Shaping a Small Helical Binder for Translation Initiation Factor 2 Subunit Beta

The surface covered by the starting binder runs along a helix near the target's N-terminus, where tyrosine, leucine, methionine and valine side chains lie among acidic ones, and continues into a loop bearing a tryptophan. The target is the beta subunit of translation initiation factor 2 from Candidatus Marsarchaeota, or possibly one domain of it. The binder is a three-helix protein of 65 residues.

Target sequence: MQNGEGKSLSDYSEYLRMLDEVYKDVPRVRSTGEWFAIPQLKIEYEGDKSILVNFKEICELFRREPSHIMKFLVRNLATAGYVTDDLKLVLQGHFNEDQIMNLLNRYVSFFVRCQNCGRPDTRLIKKAKVVYMVCEACGAEAPIKTTA

Starting binder: NSAYYRLYQAIKRYQRVVRARKKGKASKRAVRRAFRRIKRLVKEGYVPREDAEAMVMEAFIELNQ

Structure prediction before any mutation:
């Protein structure tokens, strides 16, 4: 799995060694499985469009409405898009996995992870004209922006 | 803010500072400060090693885009 340049893979190994050092004198605690990882994106191209084929899996992982995620992506990519009946995301323009993954990670930080405990077990509710994130793990409620 | 959110931001900062250090644009002290922040947040939040490791992967992917 080596890259011909090598720098990124060397850097990643360095960060894992940093964690080894951090945890040398920290009591071991059991993972609760609360952190999740976004799966590798499956992107197909048709003409000048990018199609995120596994968008359904992303929506299910985030437990968010497809339209909410799509609106964030199209705004930040400065483009247009729509969600198909089988939950693929079609975007106008050519976007690679890194561009879309970066935005999905930001979406998670803004709209999915609890600001109090960091767990992704959250839902959004609207009270008056303000949207709140409600954490099902810790019970925190906090206002958030509805779009970034 | 939450321990997990703050730790994730601290891990991203650490990776940025390490990259800047390799370009001669950050001090060894800046790297050490970023490291100590991660250690403190892990201890205060009782964050399991496995969760921090997932954050490292997520931050690495984000910052290499």
């Amino acid at each position: 799995m080596q890259n011909g340049e090598g720098k990124s893979l060397s850097d990643y190994s360095e960060y894992l060694r940093m964690l080894d050092e951090v945890y040398k004198d920290v009591p071991r605690v059991r993972s609760t499985g609360e952190w999740f990882a976004i799966p590798q994106l499956k992107i197909e191209y048709e003409g000048d469009k990018s199609i995120l084929v596994n968008f359904k899996e992303i929506c299910e992982l985030f437990r968010r409405e497809p339209s909410h995620i799509m609106k964030f992506l199209v705004r930040n990519l400065a483009t247009a898009g729509y969600v198909t009946d089988d939950l693929k995301l079609v975007l106008q323009g050519h976007f690679n996995e890194d561009q879309i993954m970066n935005l999905l990670n930001r979406y998670v930080s803004f709209f999915v992870r609890c600001q109090n405990c960091g767990r992704p077990d959250t839902r959004l509710i609207k009270k008056a004209k303000v949207v709140y994130m409600v954490c099902e793990a810790c019970g925190a409620e906090a206002p958030i922006k509805t779009t970034a | 803010n939450s321990a997990y959110y703050r730790l994730y931001q601290a891990i991203k900062r650490y990776q940025r500072v390490v990259r800047a250090r390799k370009k001669g644009k950050a001090s060894k002290r800046a790297v050490r400060r970023a490291f100590r922040r991660i250690k403190r947040l892990v201890k205060e939040g009782y964050v399991p090693r496995e969760d921090a490791e997932a954050m490292v992967m997520e931050a690495f992917i984000e910052l290499n885009q």

All structures here are computed rather than measured, as is every verdict on whether a change strengthens, weakens or preserves binding. Each mutant is made from the current lead, the best design so far, and compared with it. Mutated residues always belong to the binder.

We begin with Gln9Tyr/Ala54Asn, at positions in helices 1 and 3 that make no consistent contact with the target. Per the model, binding stays about level, and the starting design remains the lead. Asn54 reaches target Trp35, while Tyr9 finds no regular partner. Binder Arg49 also ends up near the like-charged target Arg28, which may offset any gain.

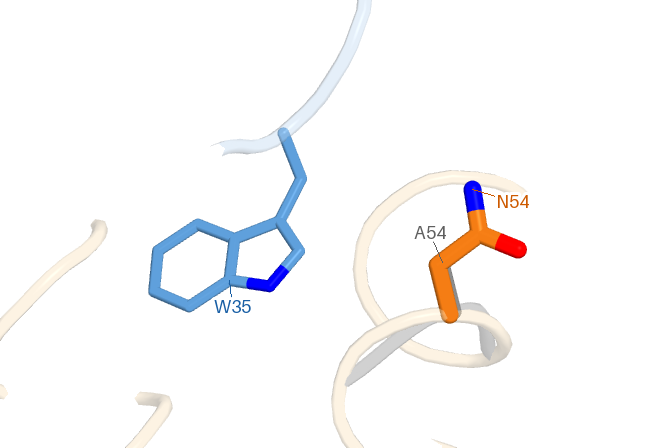
Ala54Asn beside target Trp35, with the old binder laid onto the new pose; in the close-ups, old side chains are gray, new ones orange and target residues blue. Dashes in these pictures mark polar contacts in a single prediction; the discussion ignores those that don't recur across predictions.

In Ile38Trp/Ala52Ile/Ala54Ser/Glu62Thr, the original Ile38 lies against target Met18 and Ala52 against target Leu19 and Tyr23; the other two have no steady partner. According to the prediction, the mutant holds the target less well. No reliable complex emerges, but larger side chains at 38 and 52 may crowd the target helix.

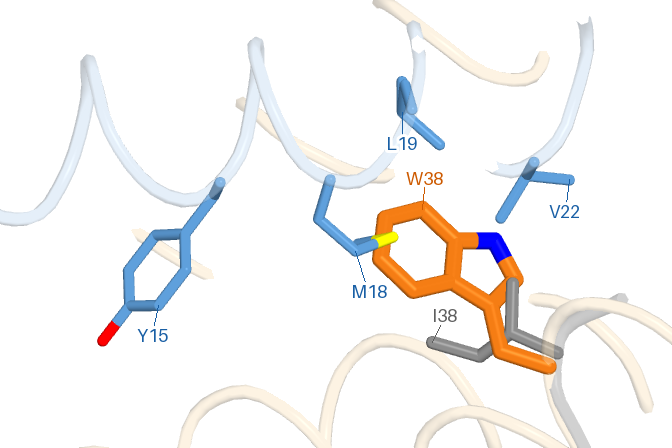
Ile38Trp overlaid on the earlier pose, near target Tyr15, Met18, Leu19 and Val22.

Tyr46Ser/Ala54Ser/Glu62Gln changes a loop tyrosine that grazes target Val29, along with the two unengaged helix 3 positions. If we introduce it, we see tighter predicted binding, and it becomes the current lead. The new residues make only glancing contacts: Ser46 with target Val29, Ser54 with Trp35 and Ala37, and Gln62 with Ser109. However, the binder shifts, so that its Glu58 forms a salt bridge with target Arg113 and its Ile61 meets target Asn105. Engaging this second patch probably explains the gain.

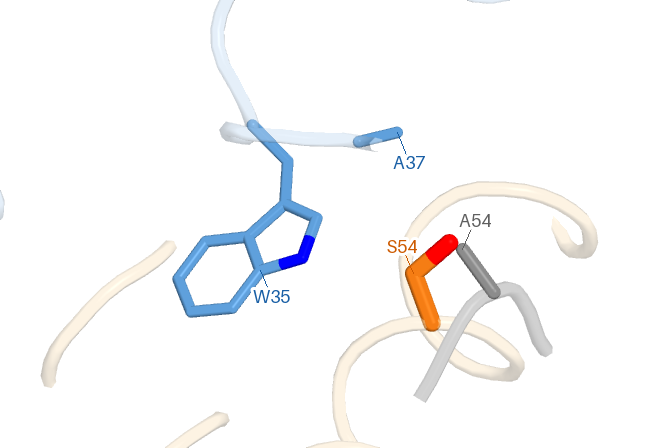
Ala54Ser beside target Trp35 and Ala37.

Val47Ile/Pro48Gln alters the loop before helix 3. Both original residues hydrogen-bond through the backbone to target Tyr23, and Pro48 also rests against target Val29, Arg30 and Ser31. The mutant is predicted to associate far less readily than the lead, and cannot be placed with confidence. Proline restricts the backbone, so its loss may loosen the loop that presents those bonds.

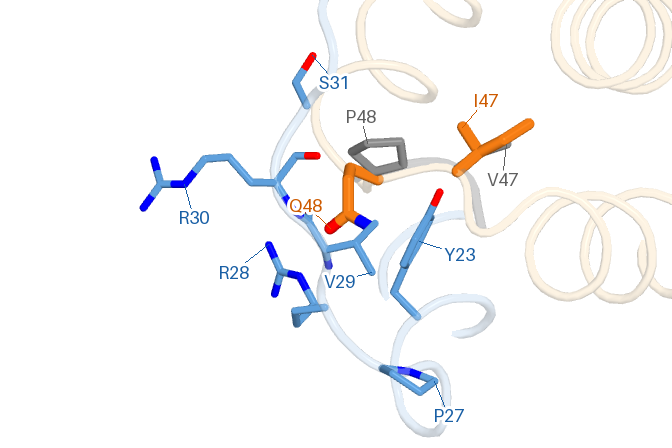
Pro48Gln and Val47Ile overlaid on the earlier pose, near target Tyr23 and Pro27 through Ser31.

In Gln15Arg/Phe35Tyr/Asp51Glu/Phe60Asn, Gln15 starts against target Tyr15, Phe35 against Met18, Glu21 and Val22, Asp51 against Ser31 and Trp35, and Phe60 against Tyr12 and Tyr15. These mutations compromise predicted affinity. The old partners remain, and Glu51 and Asn60 add hydrogen bonds to the target backbone, but binder contacts with target Arg106, Phe110 and Arg113 are lost. The added polar bonds seemingly cannot repay those losses and the removal of an aromatic ring.

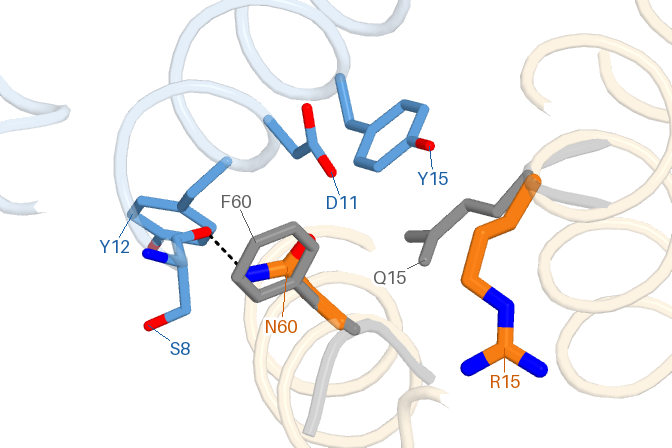
Phe60Asn and Gln15Arg near target Ser8, Asp11, Tyr12 and Tyr15, with the old binder laid onto the new pose.

Tyr14Trp/Ile38Gly/Phe60Leu replaces residues that together cover target Tyr12, Tyr15 and Met18. Per the model, binding moves downward. Trp14 keeps Tyr15 but loses Met18, Gly38 also gives up Met18, and Leu60 retains only Tyr12. Thinner coverage of this hydrophobic patch is the likely cause.

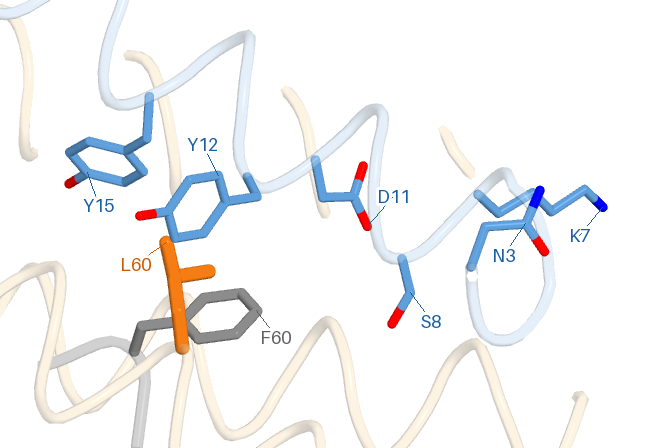
Phe60Leu near target Ser8, Asp11, Tyr12 and Tyr15.

In Lys43Tyr/Arg49Phe, Lys43 originally touches target Val26, while Arg49 lies along target Leu19 and Tyr23 and forms a salt bridge with Asp20. The prediction makes this binder far worse at holding the target, with no trustworthy pose. Arginine offers both a long aliphatic stem and a charged tip, and phenylalanine can plausibly imitate only the first.

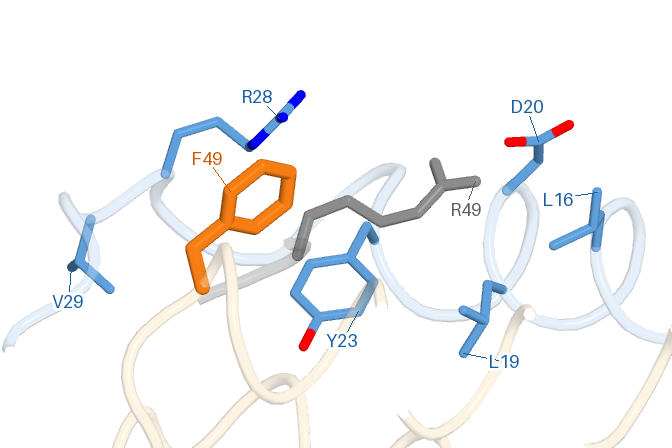
Arg49Phe overlaid on the earlier pose, near target Leu19, Asp20 and Tyr23.

Tyr8Asp/Tyr14His/Ile38Val/Val56Ala changes residues that touch, respectively, target Trp35, the Tyr15 and Met18 pair, Met18, and the Tyr12 and Leu19 pair. If we introduce it, we see much looser computed binding, and the complex becomes uncertain. Every replacement is smaller, so the mutant probably sheds too much nonpolar surface at once.

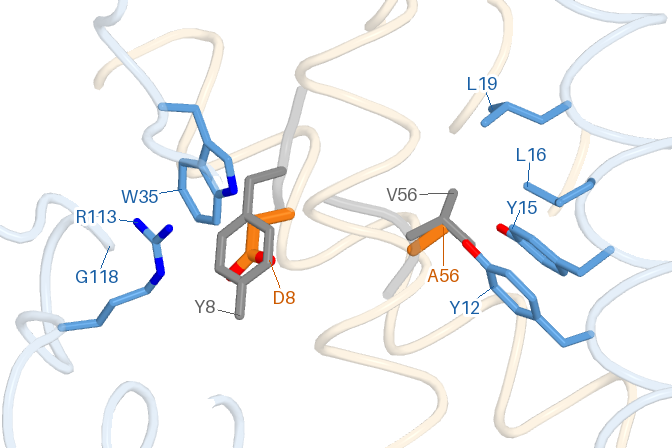
Val56Ala and Tyr8Asp with target Tyr12, Leu19, Trp35 and Arg113.

In Tyr5Phe/Lys39Phe/Lys43Glu, Tyr5 initially skims target Gly118, Lys39 touches target Val22 and pairs with Asp25, and Lys43 touches target Val26. This mutant is expected to associate far less readily. There is no dependable structure to inspect, but trading two positive charges for one negative charge may be costly beside the acidic target helix.

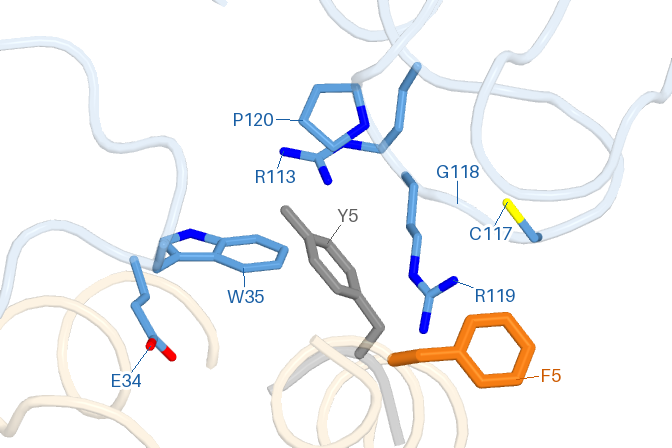
Tyr5Phe overlaid on the earlier pose, near target Glu34, Trp35 and Gly118.

Tyr5Leu/Lys39Glu/Glu50Arg/Glu53Ala revisits Tyr5 and Lys39, and also changes Glu50, which brushes target Val29, and Glu53, which lies against target Leu16. The mutations severely compromise predicted affinity, leaving the binder without a credible placement. Repulsion between Glu39 and target Asp25 is one possible cause among several.

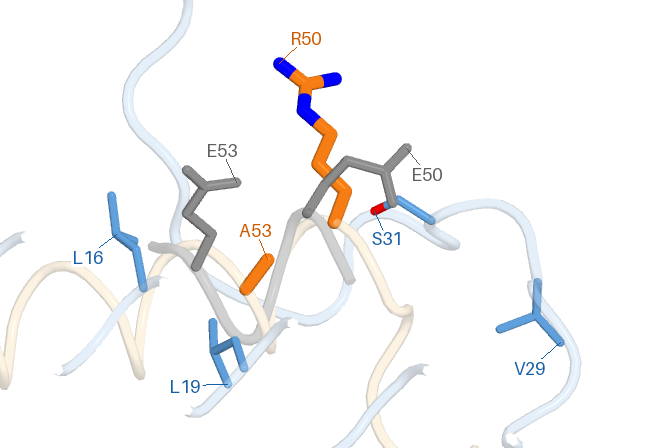
Glu50Arg and Glu53Ala overlaid on the earlier pose, near target Leu16, Leu19, Val29 and Ser31.

In Gln15Arg/Arg19Tyr/Lys22Arg/Asn64Asp, Gln15 begins against target Tyr15, which Arg19 just reaches; Lys22 bridges target Asp11 and Glu14, and Asn64 touches target Lys7. Per the model, binding declines, and the pose is unresolved. Position 22 keeps its charge, and the contacts offer no clear explanation.

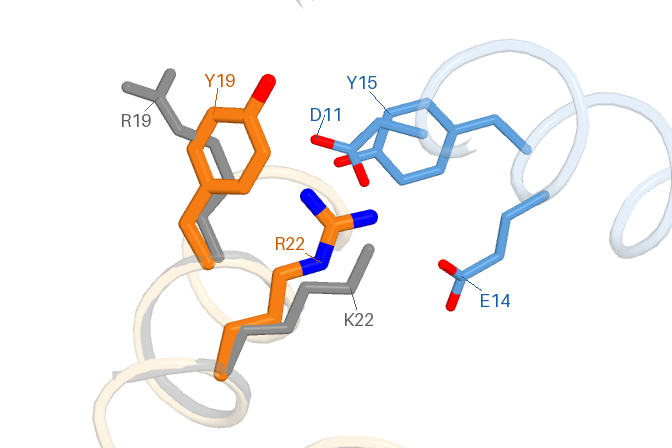
Lys22Arg and Arg19Tyr overlaid on the earlier pose, near target Asp11, Glu14 and Tyr15.

Arg19Ile/Val47Glu changes that same peripheral arginine and the loop valine bonded to target Tyr23. According to the prediction, the binder's hold weakens. Both positions keep their contacts, as one might expect for a backbone bond at 47, but the pose shifts and binder Tyr4 and Tyr8 leave target Trp35. That distant loss may account for the result.

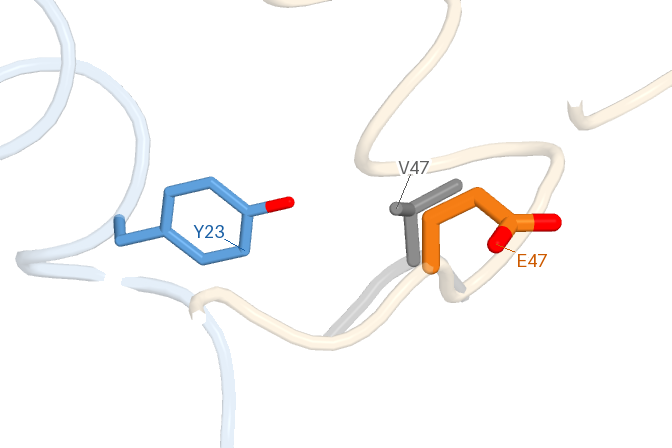
Val47Glu beside target Tyr23, with the old binder laid onto the new pose.

Arg19Val/Ala52Leu/Met55Leu/Val56Lys again changes Arg19, now with Ala52, which faces target Leu19 and Tyr23, Met55, which faces Trp35, and Val56, which faces Tyr12 and Leu19. With these mutations we see far looser predicted binding and no convincing complex. Lys56 would put a charge in a nonpolar site, and Leu52, like Ile52 earlier, may be too bulky.

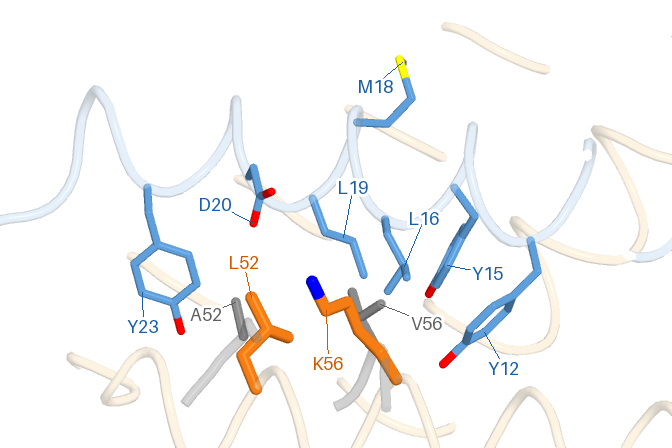
Val56Lys and Ala52Leu with target Tyr12, Leu19 and Tyr23.

In Asn1Thr/Gln15Ser/Lys22Ile/Ile38Leu, the original residues respectively graze target Glu34, touch Tyr15, pair with Asp11 and Glu14, and touch Met18. The mutant is predicted to associate less readily. Thr1 remains marginal, and Ser15 and Leu38 keep their partners, but Ile22 no longer engages the target. The missing salt bridges are the most evident suspect.

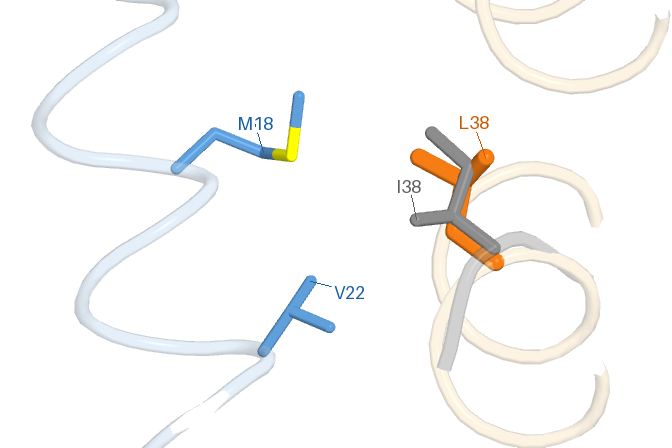
Ile38Leu beside target Met18 and Val22.

Tyr4Val/Glu58Gln changes a tyrosine lying against target Glu34 and Trp35, and a glutamate that hydrogen-bonds to target Ser109 and pairs with Arg113. The mutations greatly boost predicted affinity, and this mutant becomes the current lead. Val4 keeps both partners, while binder Ser2 and Tyr5 gain hydrogen bonds to target Glu34. Gln58 trades the salt bridge for hydrogen bonds to target Arg113 and the backbone of Asn105. The smaller valine may let helix 1 settle closer, and an amide can donate to a backbone carbonyl as a carboxylate cannot, though neither mutation is tested alone.

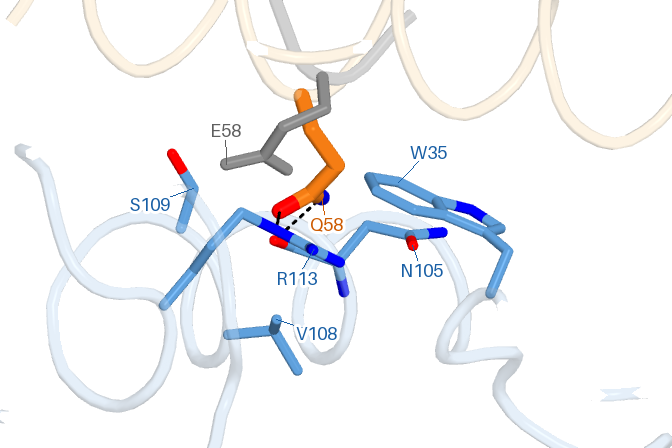
Glu58Gln with target Trp35, Asn105, Ser109 and Arg113.

Ser2Lys/Lys39Leu replaces the serine now bonded to target Glu34 and a lysine that by now only skims target Val22. Per the model, binding falls sharply, and no firm pose is found. Losing the serine's bond may contribute, but these modest contacts do not explain so large a drop.

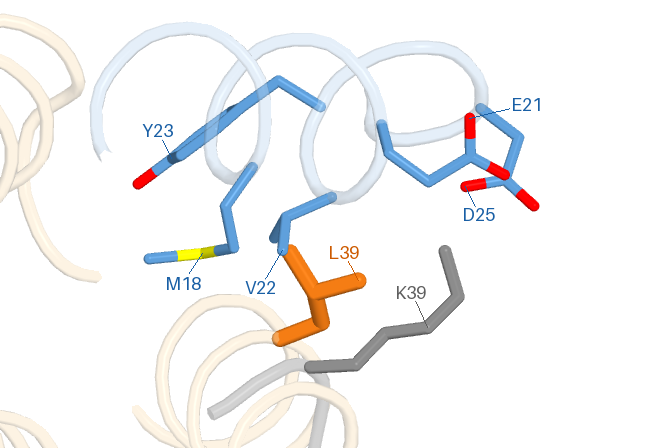
Lys39Leu overlaid on the earlier pose, near target Glu21, Val22 and Asp25.

In Gln15Met/Val18Ile/Lys39Pro/Gly45Ala, Gln15 and Val18 start against target Tyr15, Lys39 is at the fringe of target Val22, and Gly45 has no regular partner. According to the prediction, the binder holds the target better, and it becomes the current lead. Met15 and Ile18 present more nonpolar surface to Tyr15, Pro39 settles against Val22, and Ala45 stays clear. Improved packing is a reasonable inference. Lysine is evidently dispensable at 39 in this setting, so its loss may not explain the earlier declines.

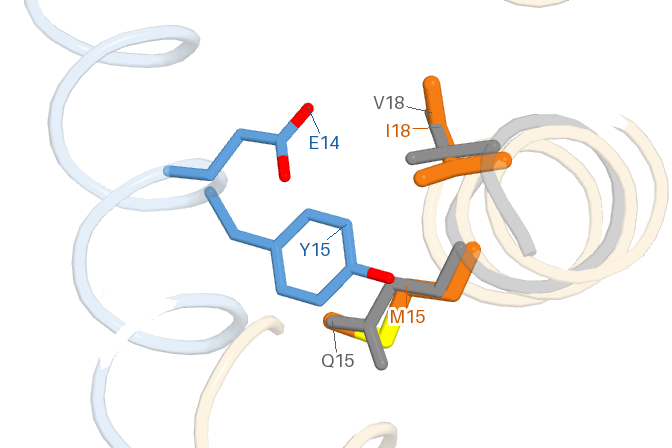
Val18Ile and Gln15Met beside target Glu14 and Tyr15.

Lys12Leu/Val47Met/Arg49Tyr/Gln62Asn changes Lys12, bonded to the backbone of target Gln115; Val47, bonded to target Tyr23; Arg49, paired with target Asp20; and Gln62, bonded to the backbone of target Ser109 and Arg113. If we introduce it, we see far looser modelled binding. Leu12 disengages, Tyr49 reduces the salt bridge to a hydrogen bond, and the shorter Asn62 bonds to target Gln115 instead of its former partners. Met47 keeps its bond, but binder Pro48 loses its own to Tyr23. These polar losses probably add up.

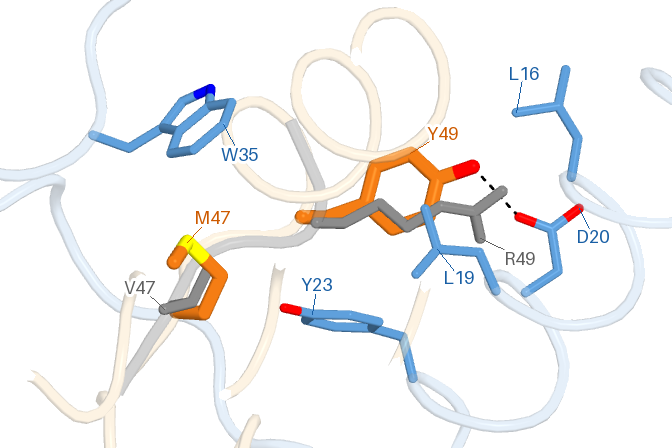
Arg49Tyr and Val47Met with target Leu19, Asp20 and Tyr23.

The best design overall is therefore the Gln15Met/Val18Ile/Lys39Pro/Gly45Ala mutant, which also carries Tyr46Ser/Ala54Ser/Glu62Gln and Tyr4Val/Glu58Gln. It is predicted to bind far better than the starting design, with a confidently modelled interface.

Final binder: NSAVYRLYQAIKRYMRVIRARKKGKASKRAVRRAFRRIPRLVKEASVPREDAESMVMQAFIQLNQ

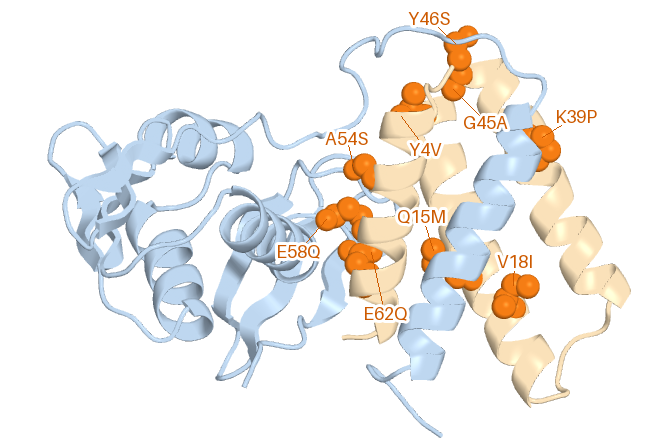
The final complex, with the target pale blue, the binder pale orange and side chains that differ from the start as orange spheres.

The predictions favor a binder that covers the target's hydrophobic stripe of Tyr12, Tyr15, Met18, Leu19, Val22 and Tyr23 with closely fitted side chains: aromatics at binder positions 14, 35 and 60, medium nonpolar residues at 15, 18, 38, 42 and 56, and a small alanine at 52. Along the edges, they favor Lys22 opposite target Asp11 and Glu14, Arg49 opposite target Asp20, and the Val47 and Pro48 loop bonded to target Tyr23.

Target Trp35 is best surrounded, in these models, by binder Val4, Tyr5, Tyr8, Asp51, Ser54 and Met55, with Ser2 bonded to target Glu34. The patch from target Asn105 to Gln115 suits long hydrogen-bonding side chains that reach its backbone, such as binder Gln58, Gln62 and Lys12. The predictions disfavor enlarging position 52, shrinking the core side chains or giving them a charge, altering the loop at 47 and 48, and removing the positive charge at 22 or 49. Because every mutant combines several mutations, each of these preferences remains an inference.